# Substitutions in a nanobody against Eubacterium MIF

The starting design is a 122-residue nanobody modelled against a largely helical face of macrophage migration inhibitory factor (MIF) from Eubacterium.

Starting design: QVQLQESGGGLVQPGGSLRLSCAASGFTLGKHFMYWVRQAPEKGLEWVSTIAPYSDYAYYKDSVKGRFTVSRDNAKNTLYLQMNSLKPEDAAQYYCARFYAGLGSSSAFKYRGQGTQVTVSS

Target: MPYIQISLSKKLTDEEKRALAAGVAALVPMLPGKPGDRAIVQIDDGCSLYRGGEPAACAFMETRLYGKTPEPYLRAYTEKLFELFEEQLGYGGNQIYFNILELDHWGSKGSLR

Predicted structure:
Amino acid sequence: MPYIQISLSKKLTDEEKRALAAGVAALVPMLPGKPGDRAIVQIDDGCSLYRGGEPAACAFMETRLYGKTPEPYLRAYTEKLFELFEEQLGYGGNQIYFNILELDHWGSKGSLR
Amino acid sequence: QVQLQESGGGLVQPGGSLRLSCAASGFTLGKHFMYWVRQAPEKGLEWVSTIAPYSDYAYYKDSVKGRFTVSRDNAKNTLYLQMNSLKPEDAAQYYCARFYAGLGSSSAFKYRGQGTQVTVSS
Repeated sequence: MPYIQISLSKKLTDEEKRALAAGVAALVPMLPGKPGDRAIVQIDDGCSLYRGGEPAACAFMETRLYGKTPEPYLRAYTEKLFELFEEQLGYGGNQIYFNILELDHWGSKGSLR
Repeated sequence: QVQLQESGGGLVQPGGSLRLSCAASGFTLGKHFMYWVRQAPEKGLEWVSTIAPYSDYAYYKDSVKGRFTVSRDNAKNTLYLQMNSLKPEDAAQYYCARFYAGLGSSSAFKYRGQGTQVTVSS
């Protein structure tokens, strides 16, 4: 079950957040064994983001995964994430940052995996 | 020039089915995230479903999941929404769209057609 956190300098309406979250969730199946309908997408809009001490118009995204994913799938997912953010938010490649965390411990359904 | 044209709406009884079509021109539909959104009278636009580029993976609003299916035919550059088990609350003007919420945008669904009306009544 993926967890995806998105931090944006831009403010979005509720419908815009829903549309963005749906686009991100549609990419999750690119990762083997990760059902998109179980992904949790958190959108923090209107964030105060700074780079070099100056306000930055940018987006930061973190994808947290339980277990390991072969690198070719991570690269393909990454490419589509950049395309999504450029297409839907109008950010250039130098305004979009993310990381992917592969975790050994994951709690869900009342227990640790 | 980017154009989208929705069709296939109409009057249907509760429990009925409709298939909406969205013909795209001026861009390759399969390369983009495509959205179905709808608007009931005196309400804002409501997201219905999304389909990812180069895939059949789709994501749905919970209230339509299991009843609606989005698909596309890349050879015809056309998006579809199959709507089954229609309910009165599904009555709305339906649009296919591309989502953009970047700088200078006053509308997140700036590329959409005129819409097609779905009416559900007994």

All structures and binding changes here are computed, not measured. Numbering is sequential along each chain, with no antibody scheme, and residues are the binder's unless assigned to the target.

F33 rests on target G23, L27 and L84, while F99 lies against target E16, A19, L20 and Q88. Y35 hydrogen-bonds to the target's A19 backbone and Q88, and H32 to its E87. W47, T50 and Y59 gather around target A22, and K65 forms a salt bridge with target D37.

## 1. Y100R

Y100R tightens the predicted hold on the target. In CDR3, tyrosine lies against target Q88 and G90. Arginine keeps the first contact and donates a hydrogen bond to the target's E87 backbone, which may explain the gain. The backbones of G102 and A108 also gain bonds to target E16 and E15, while A101 loses one to target K10. This candidate becomes the parent sequence.

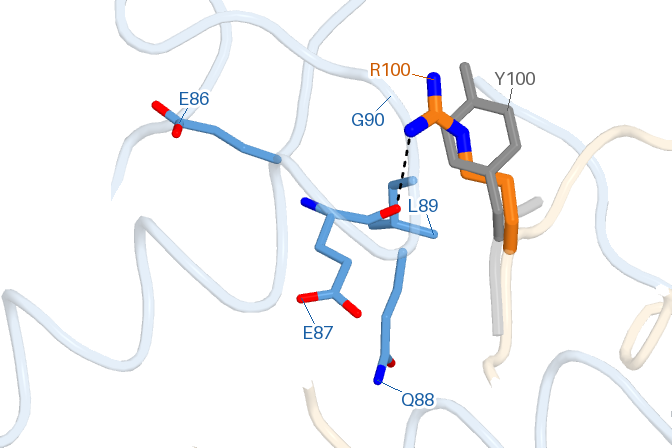
Y100R beside target E87, Q88 and G90, with the old side chain gray, the new one orange and target residues blue. Each close-up shows one of several predicted models, with close polar atoms joined by dashes; the text goes by what most predictions agree on, which may be fewer bonds.

## 2. P53S/S106G/A108G

P53S/S106G/A108G is expected to strengthen the complex. In CDR2, proline only grazes target K80, whereas serine hydrogen-bonds to target K80 and E83. In CDR3, G106 gains a backbone bond to target T13, perhaps through glycine's flexibility, while positions 108 and 109 lose contact with target E15. Credit cannot be divided, and all three substitutions enter the parent sequence.

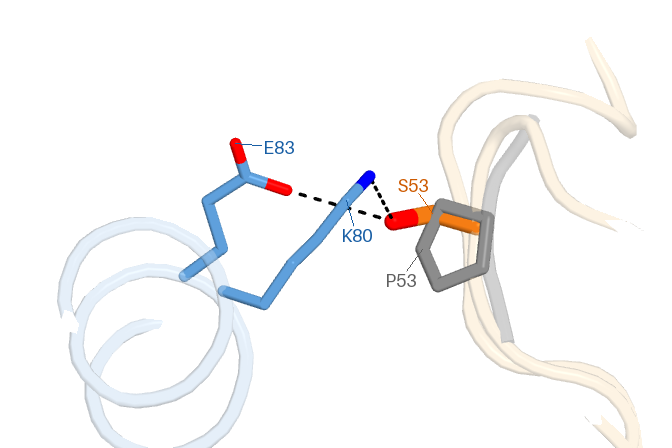
P53S beside target K80 and E83.

## 3. S53P/R100G/G106S

With S53P/R100G/G106S, predicted binding falls steeply. The candidate replaces residues that contact target K80, E83, Q88 and T13. No reliable pose emerges to show which loss matters most.

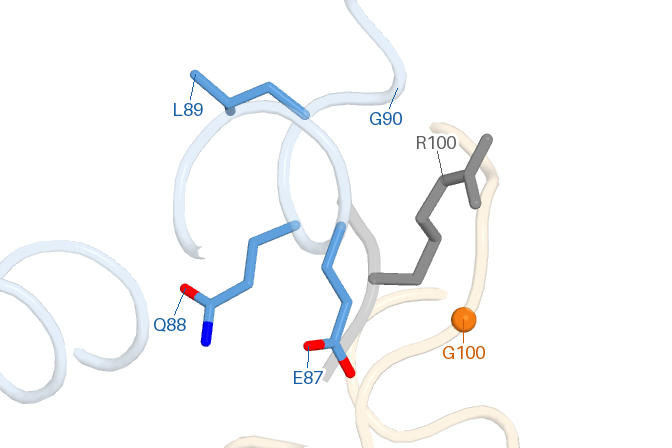
R100G, laid onto the earlier pose, near target E87 and Q88.

## 4. F99H

Following F99H, the target should be bound far worse than by the parent sequence, the model predicts. No dependable pose remains. This CDR3 phenylalanine covers target A19 and L20, a nonpolar patch that probably suits polar histidine poorly.

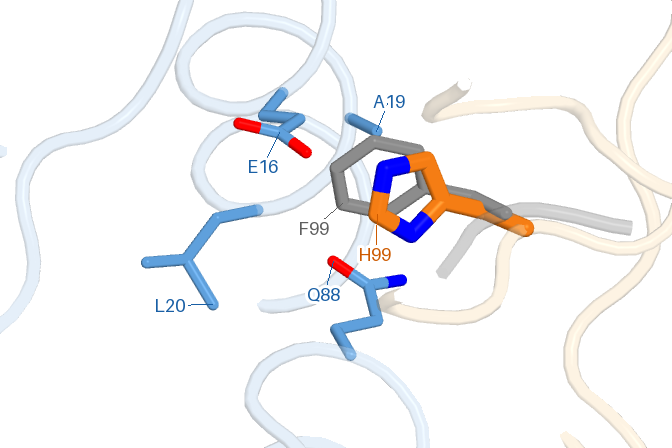
F99H among target E16, A19, L20 and Q88.

## 5. Y35W/A101K/S105A

By the model's reckoning, Y35W/A101K/S105A is a far weaker binder than the parent sequence, with no settled placement. Tryptophan adds bulk in CDR1 and lacks the hydroxyl suited to bonding target A19 and Q88. Lysine could also disturb A101's backbone bond to target Q88, while S105 has no steady contact to lose.

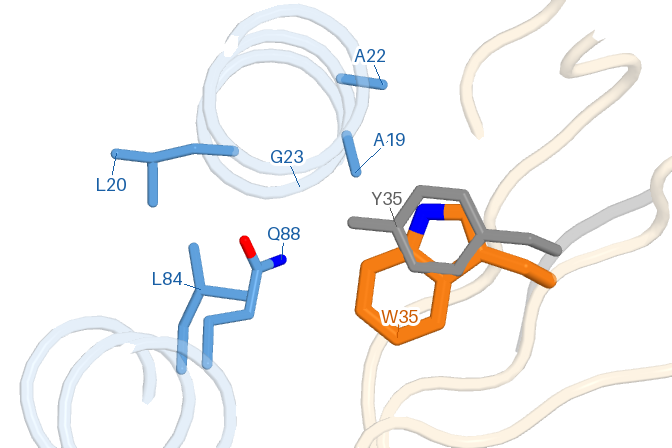
Y35W near target A19, G23 and Q88.

## 6. S107T

S107T leaves the predicted hold neither tighter nor looser. In CDR3, serine skims target E15 and E16. Threonine settles against the former, but W47 loses contact with target R18, possibly an even trade. The parent sequence keeps serine.

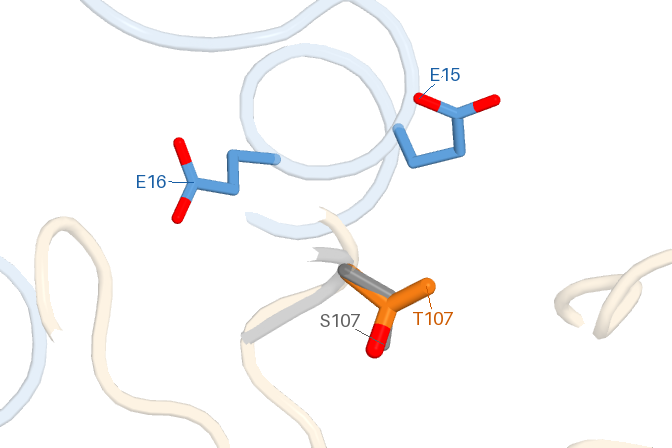
S107T beside target E15 and E16.

## 7. T50W

T50W is expected to weaken the complex severely. The small CDR2 threonine sits against target A22, where an indole ring probably cannot fit, although there is no trustworthy pose to confirm a clash.

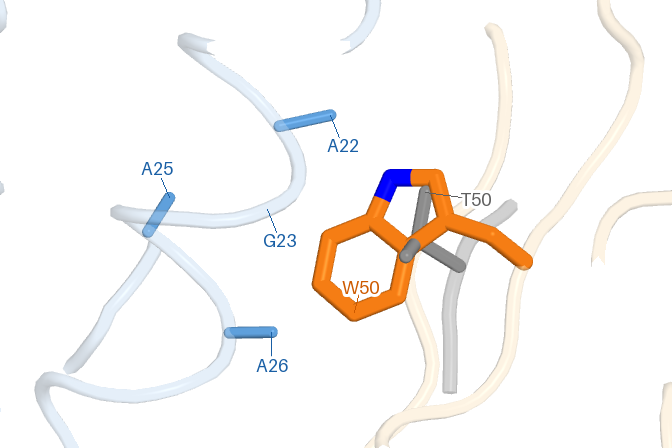
T50W near target A22, A25 and A26.

## 8. R100G

R100G sends predicted binding sharply downward. Glycine all but loses arginine's contact with target Q88. A101's backbone bond shifts from target Q88 to E87, F99 leaves target L20, and G102 loses its bond to target E16. A side chain here seems to keep CDR3 in register, and its removal could alone account for candidate 3.

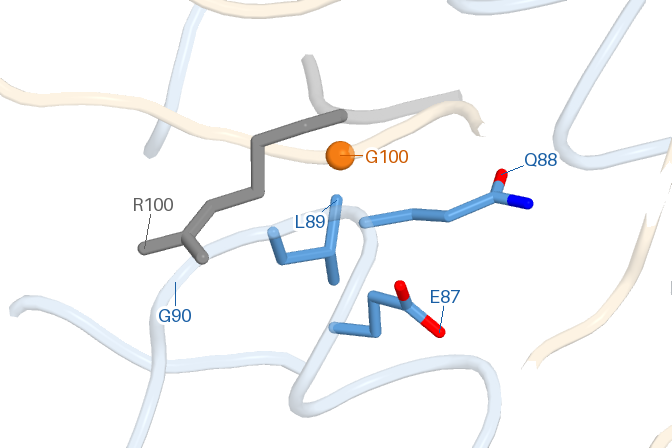
R100G beside target E87, Q88 and L89.

## 9. Y57L/F99P/A101D

Following Y57L/F99P/A101D, modelled binding is far worse, and the pose is uncertain. The candidate removes the rings that cover target P29 and M30 (Y57) and target A19 and L20 (F99). Aspartate also brings negative charge toward an acidic region, so all three may contribute.

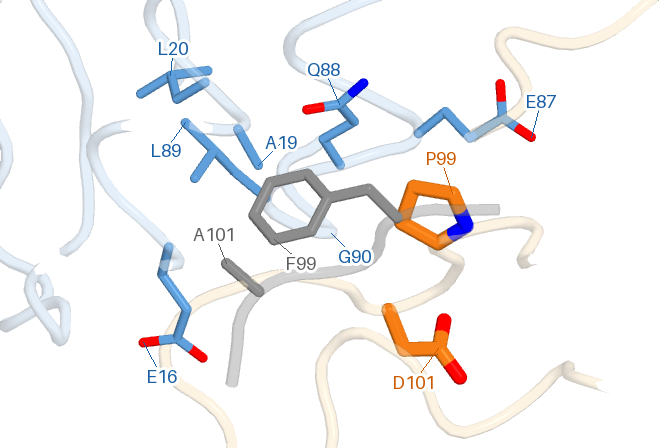
F99P and A101D near target E16, L20 and Q88.

## 10. S53A/F99A/L103A

The model rates S53A/F99A/L103A a much weaker binder than the parent sequence. A53 cannot make serine's hydrogen bonds to target K80 and E83, and A99 reaches only target Q88, leaving the nonpolar patch. Position 103 has no steady contact either way. The missing ring is a plausible cause, but it is not isolated.

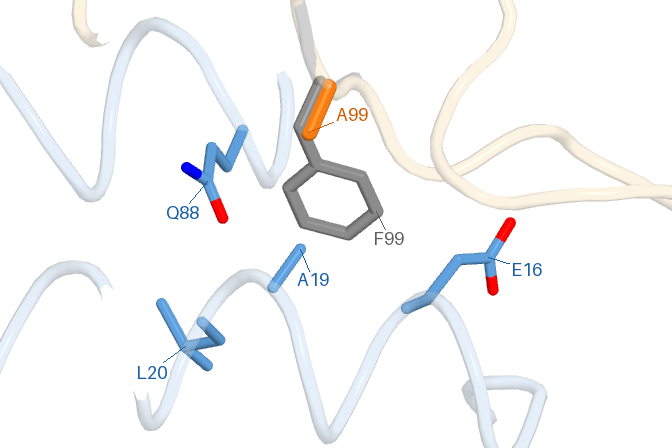
F99A among target E16, A19, L20 and Q88.

## 11. F33I/Y57F/F99H

F33I/Y57F/F99H greatly loosens the predicted hold, leaving no credible pose. It removes the CDR1 ring lying on target G23, L27 and L84, along with Y57's hydroxyl. Since F99H is very damaging alone, little can be inferred about its companions.

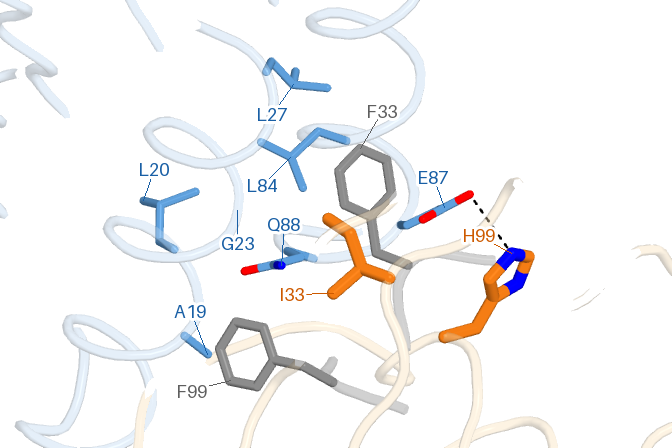
F33I and F99H near target L20, L27 and L84.

## 12. K31Y

K31Y is expected to weaken the complex. The CDR1 lysine only brushes target E87, and tyrosine finds no steady partner. The contacts do not explain the decline, though lost charge attraction might.

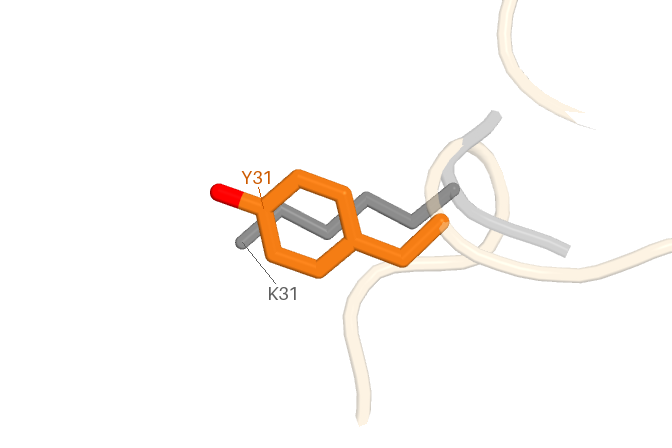
K31Y, with no target residue near enough to draw.

## 13. H32R/F99I/G104L

For H32R/F99I/G104L, predicted binding drops a long way, and the binder cannot be placed reliably. Arginine may not reproduce H32's bond to target E87, and branched isoleucine may cover target A19 and L20 less well than a flat ring. G104 has no steady contact, but leucine could restrict the loop.

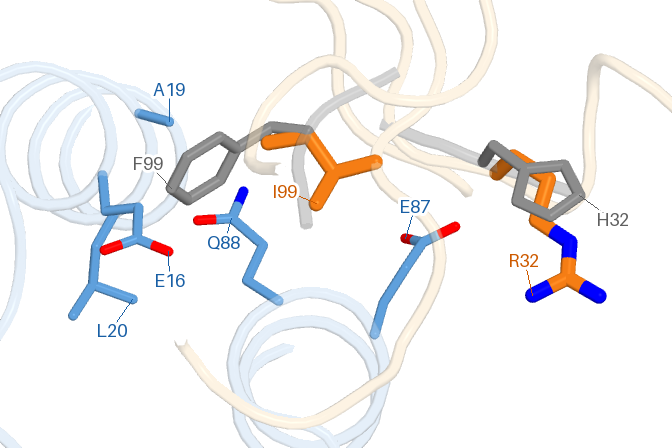
F99I and H32R near target A19, L20 and E87.

## 14. G108K

Following G108K, the target is predicted to be bound less well. Like glycine, lysine scarcely reaches target E16, and no salt bridge forms. R100 loses contact with target Q88 and G106 its bond to target T13, suggesting that the loop shifts.

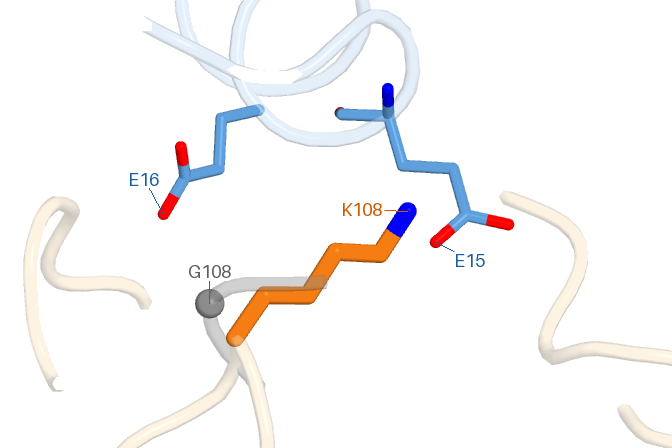
G108K beside target E15 and E16.

## 15. Y57K/R98H/A101I

As modelled, Y57K/R98H/A101I is a far weaker binder, without a convincing pose. It replaces the ring on target P29 and M30, an arginine near target E87, and the alanine whose backbone bonds to target Q88. These effects cannot be separated.

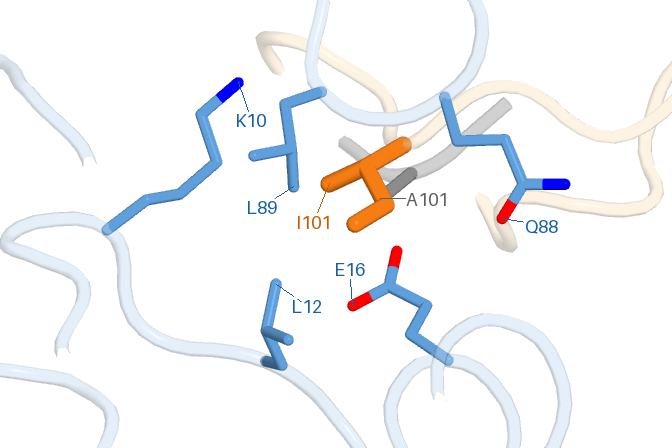
A101I near target K10, L12, Q88 and L89.

## 16. Y35G

Y35G makes the computed hold much looser, and no pose is secure. Glycine can supply neither tyrosine's packing nor its hydrogen bonds at target A19 and Q88, and probably leaves a cavity.

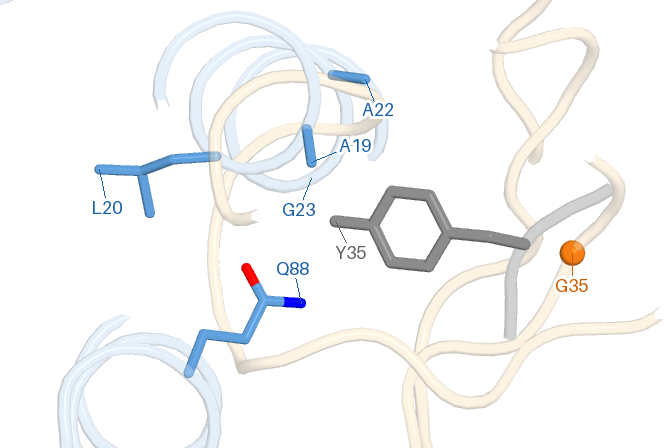
Y35G, laid onto the earlier pose, near target A19 and Q88.

## 17. R100Y/A101L/G106S

R100Y/A101L/G106S is expected to weaken the complex. Leucine keeps the backbone bond to target Q88 and adds packing against target K10, L12, E16 and L89. However, position 100 trades target Q88 for G90, and positions 102 and 106 lose their bonds to target E16 and T13. The added packing apparently fails to compensate.

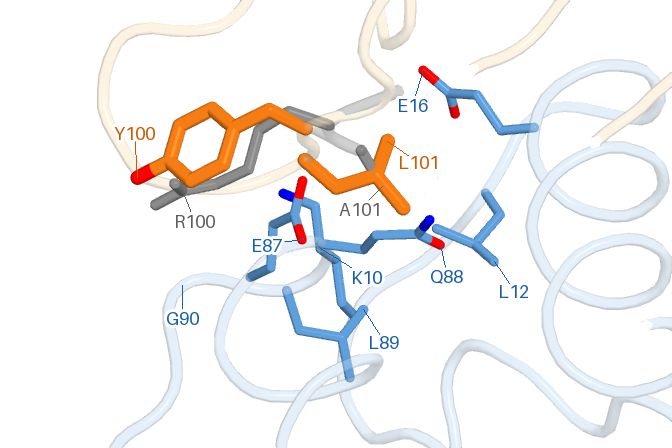
A101L and R100Y near target L12, Q88, L89 and G90.

## 18. Y59L

Y59L moves predicted binding upward. In CDR2, leucine keeps tyrosine's contacts with target A22, A25, A26 and D37, giving up target G36. F33 and Y54 gain contact with target A26, Y54 also bonding to its backbone, while S53 loses its bonds to target K80 and Y57 leaves target M30. A smaller nonpolar side chain may let the binder settle onto these alanines. The substitution is kept.

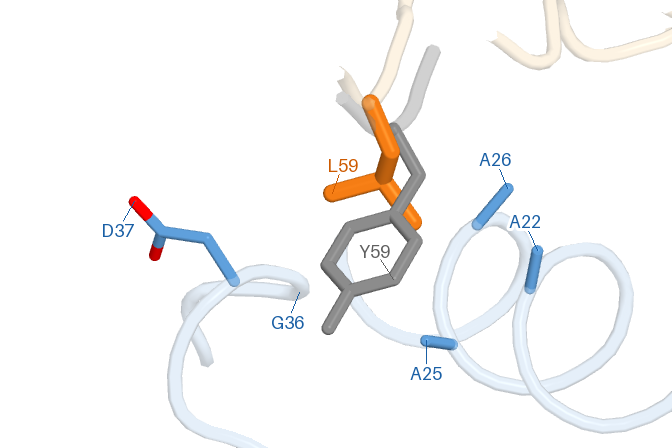
Y59L beside target A22, A25, A26 and D37.

## What the predictions favor

The best design is candidate 18, carrying P53S/Y59L/R100/S106G/A108G, with the arginine coming from Y100R. It has a confidently modelled interface and is predicted to bind far better than the start.

Final design: QVQLQESGGGLVQPGGSLRLSCAASGFTLGKHFMYWVRQAPEKGLEWVSTIASYSDYALYKDSVKGRFTVSRDNAKNTLYLQMNSLKPEDAAQYYCARFRAGLGSGSGFKYRGQGTQVTVSS

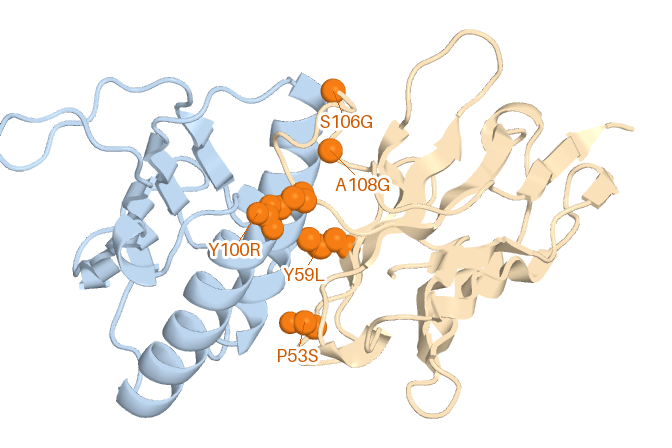
The final complex, with the target pale blue, the binder pale orange and changed side chains as orange spheres.

The predictions favor an aromatic core, with F99 over target A19 and L20 and Y35 bonding to target A19 and Q88. Single substitutions support both, whereas the case for H32, F33 and Y57 rests on contacts and combined changes. Against target A22, they prefer modest bulk: threonine over tryptophan at 50, and leucine over tyrosine at 59.

In CDR3, they favor arginine at 100 and a loop whose backbone reaches target Q88, E16 and T13 through A101, G102 and G106. S53, G106 and G108 improve the prediction as a group, and the bonds from S53 to target K80 appear dispensable.

They disfavor histidine at 99, glycine at 35 or 100, and tyrosine at 31. Positive charge near acidic residues is no guarantee of a predicted gain, as G108K shows, and neither is extra packing when backbone hydrogen bonds are lost.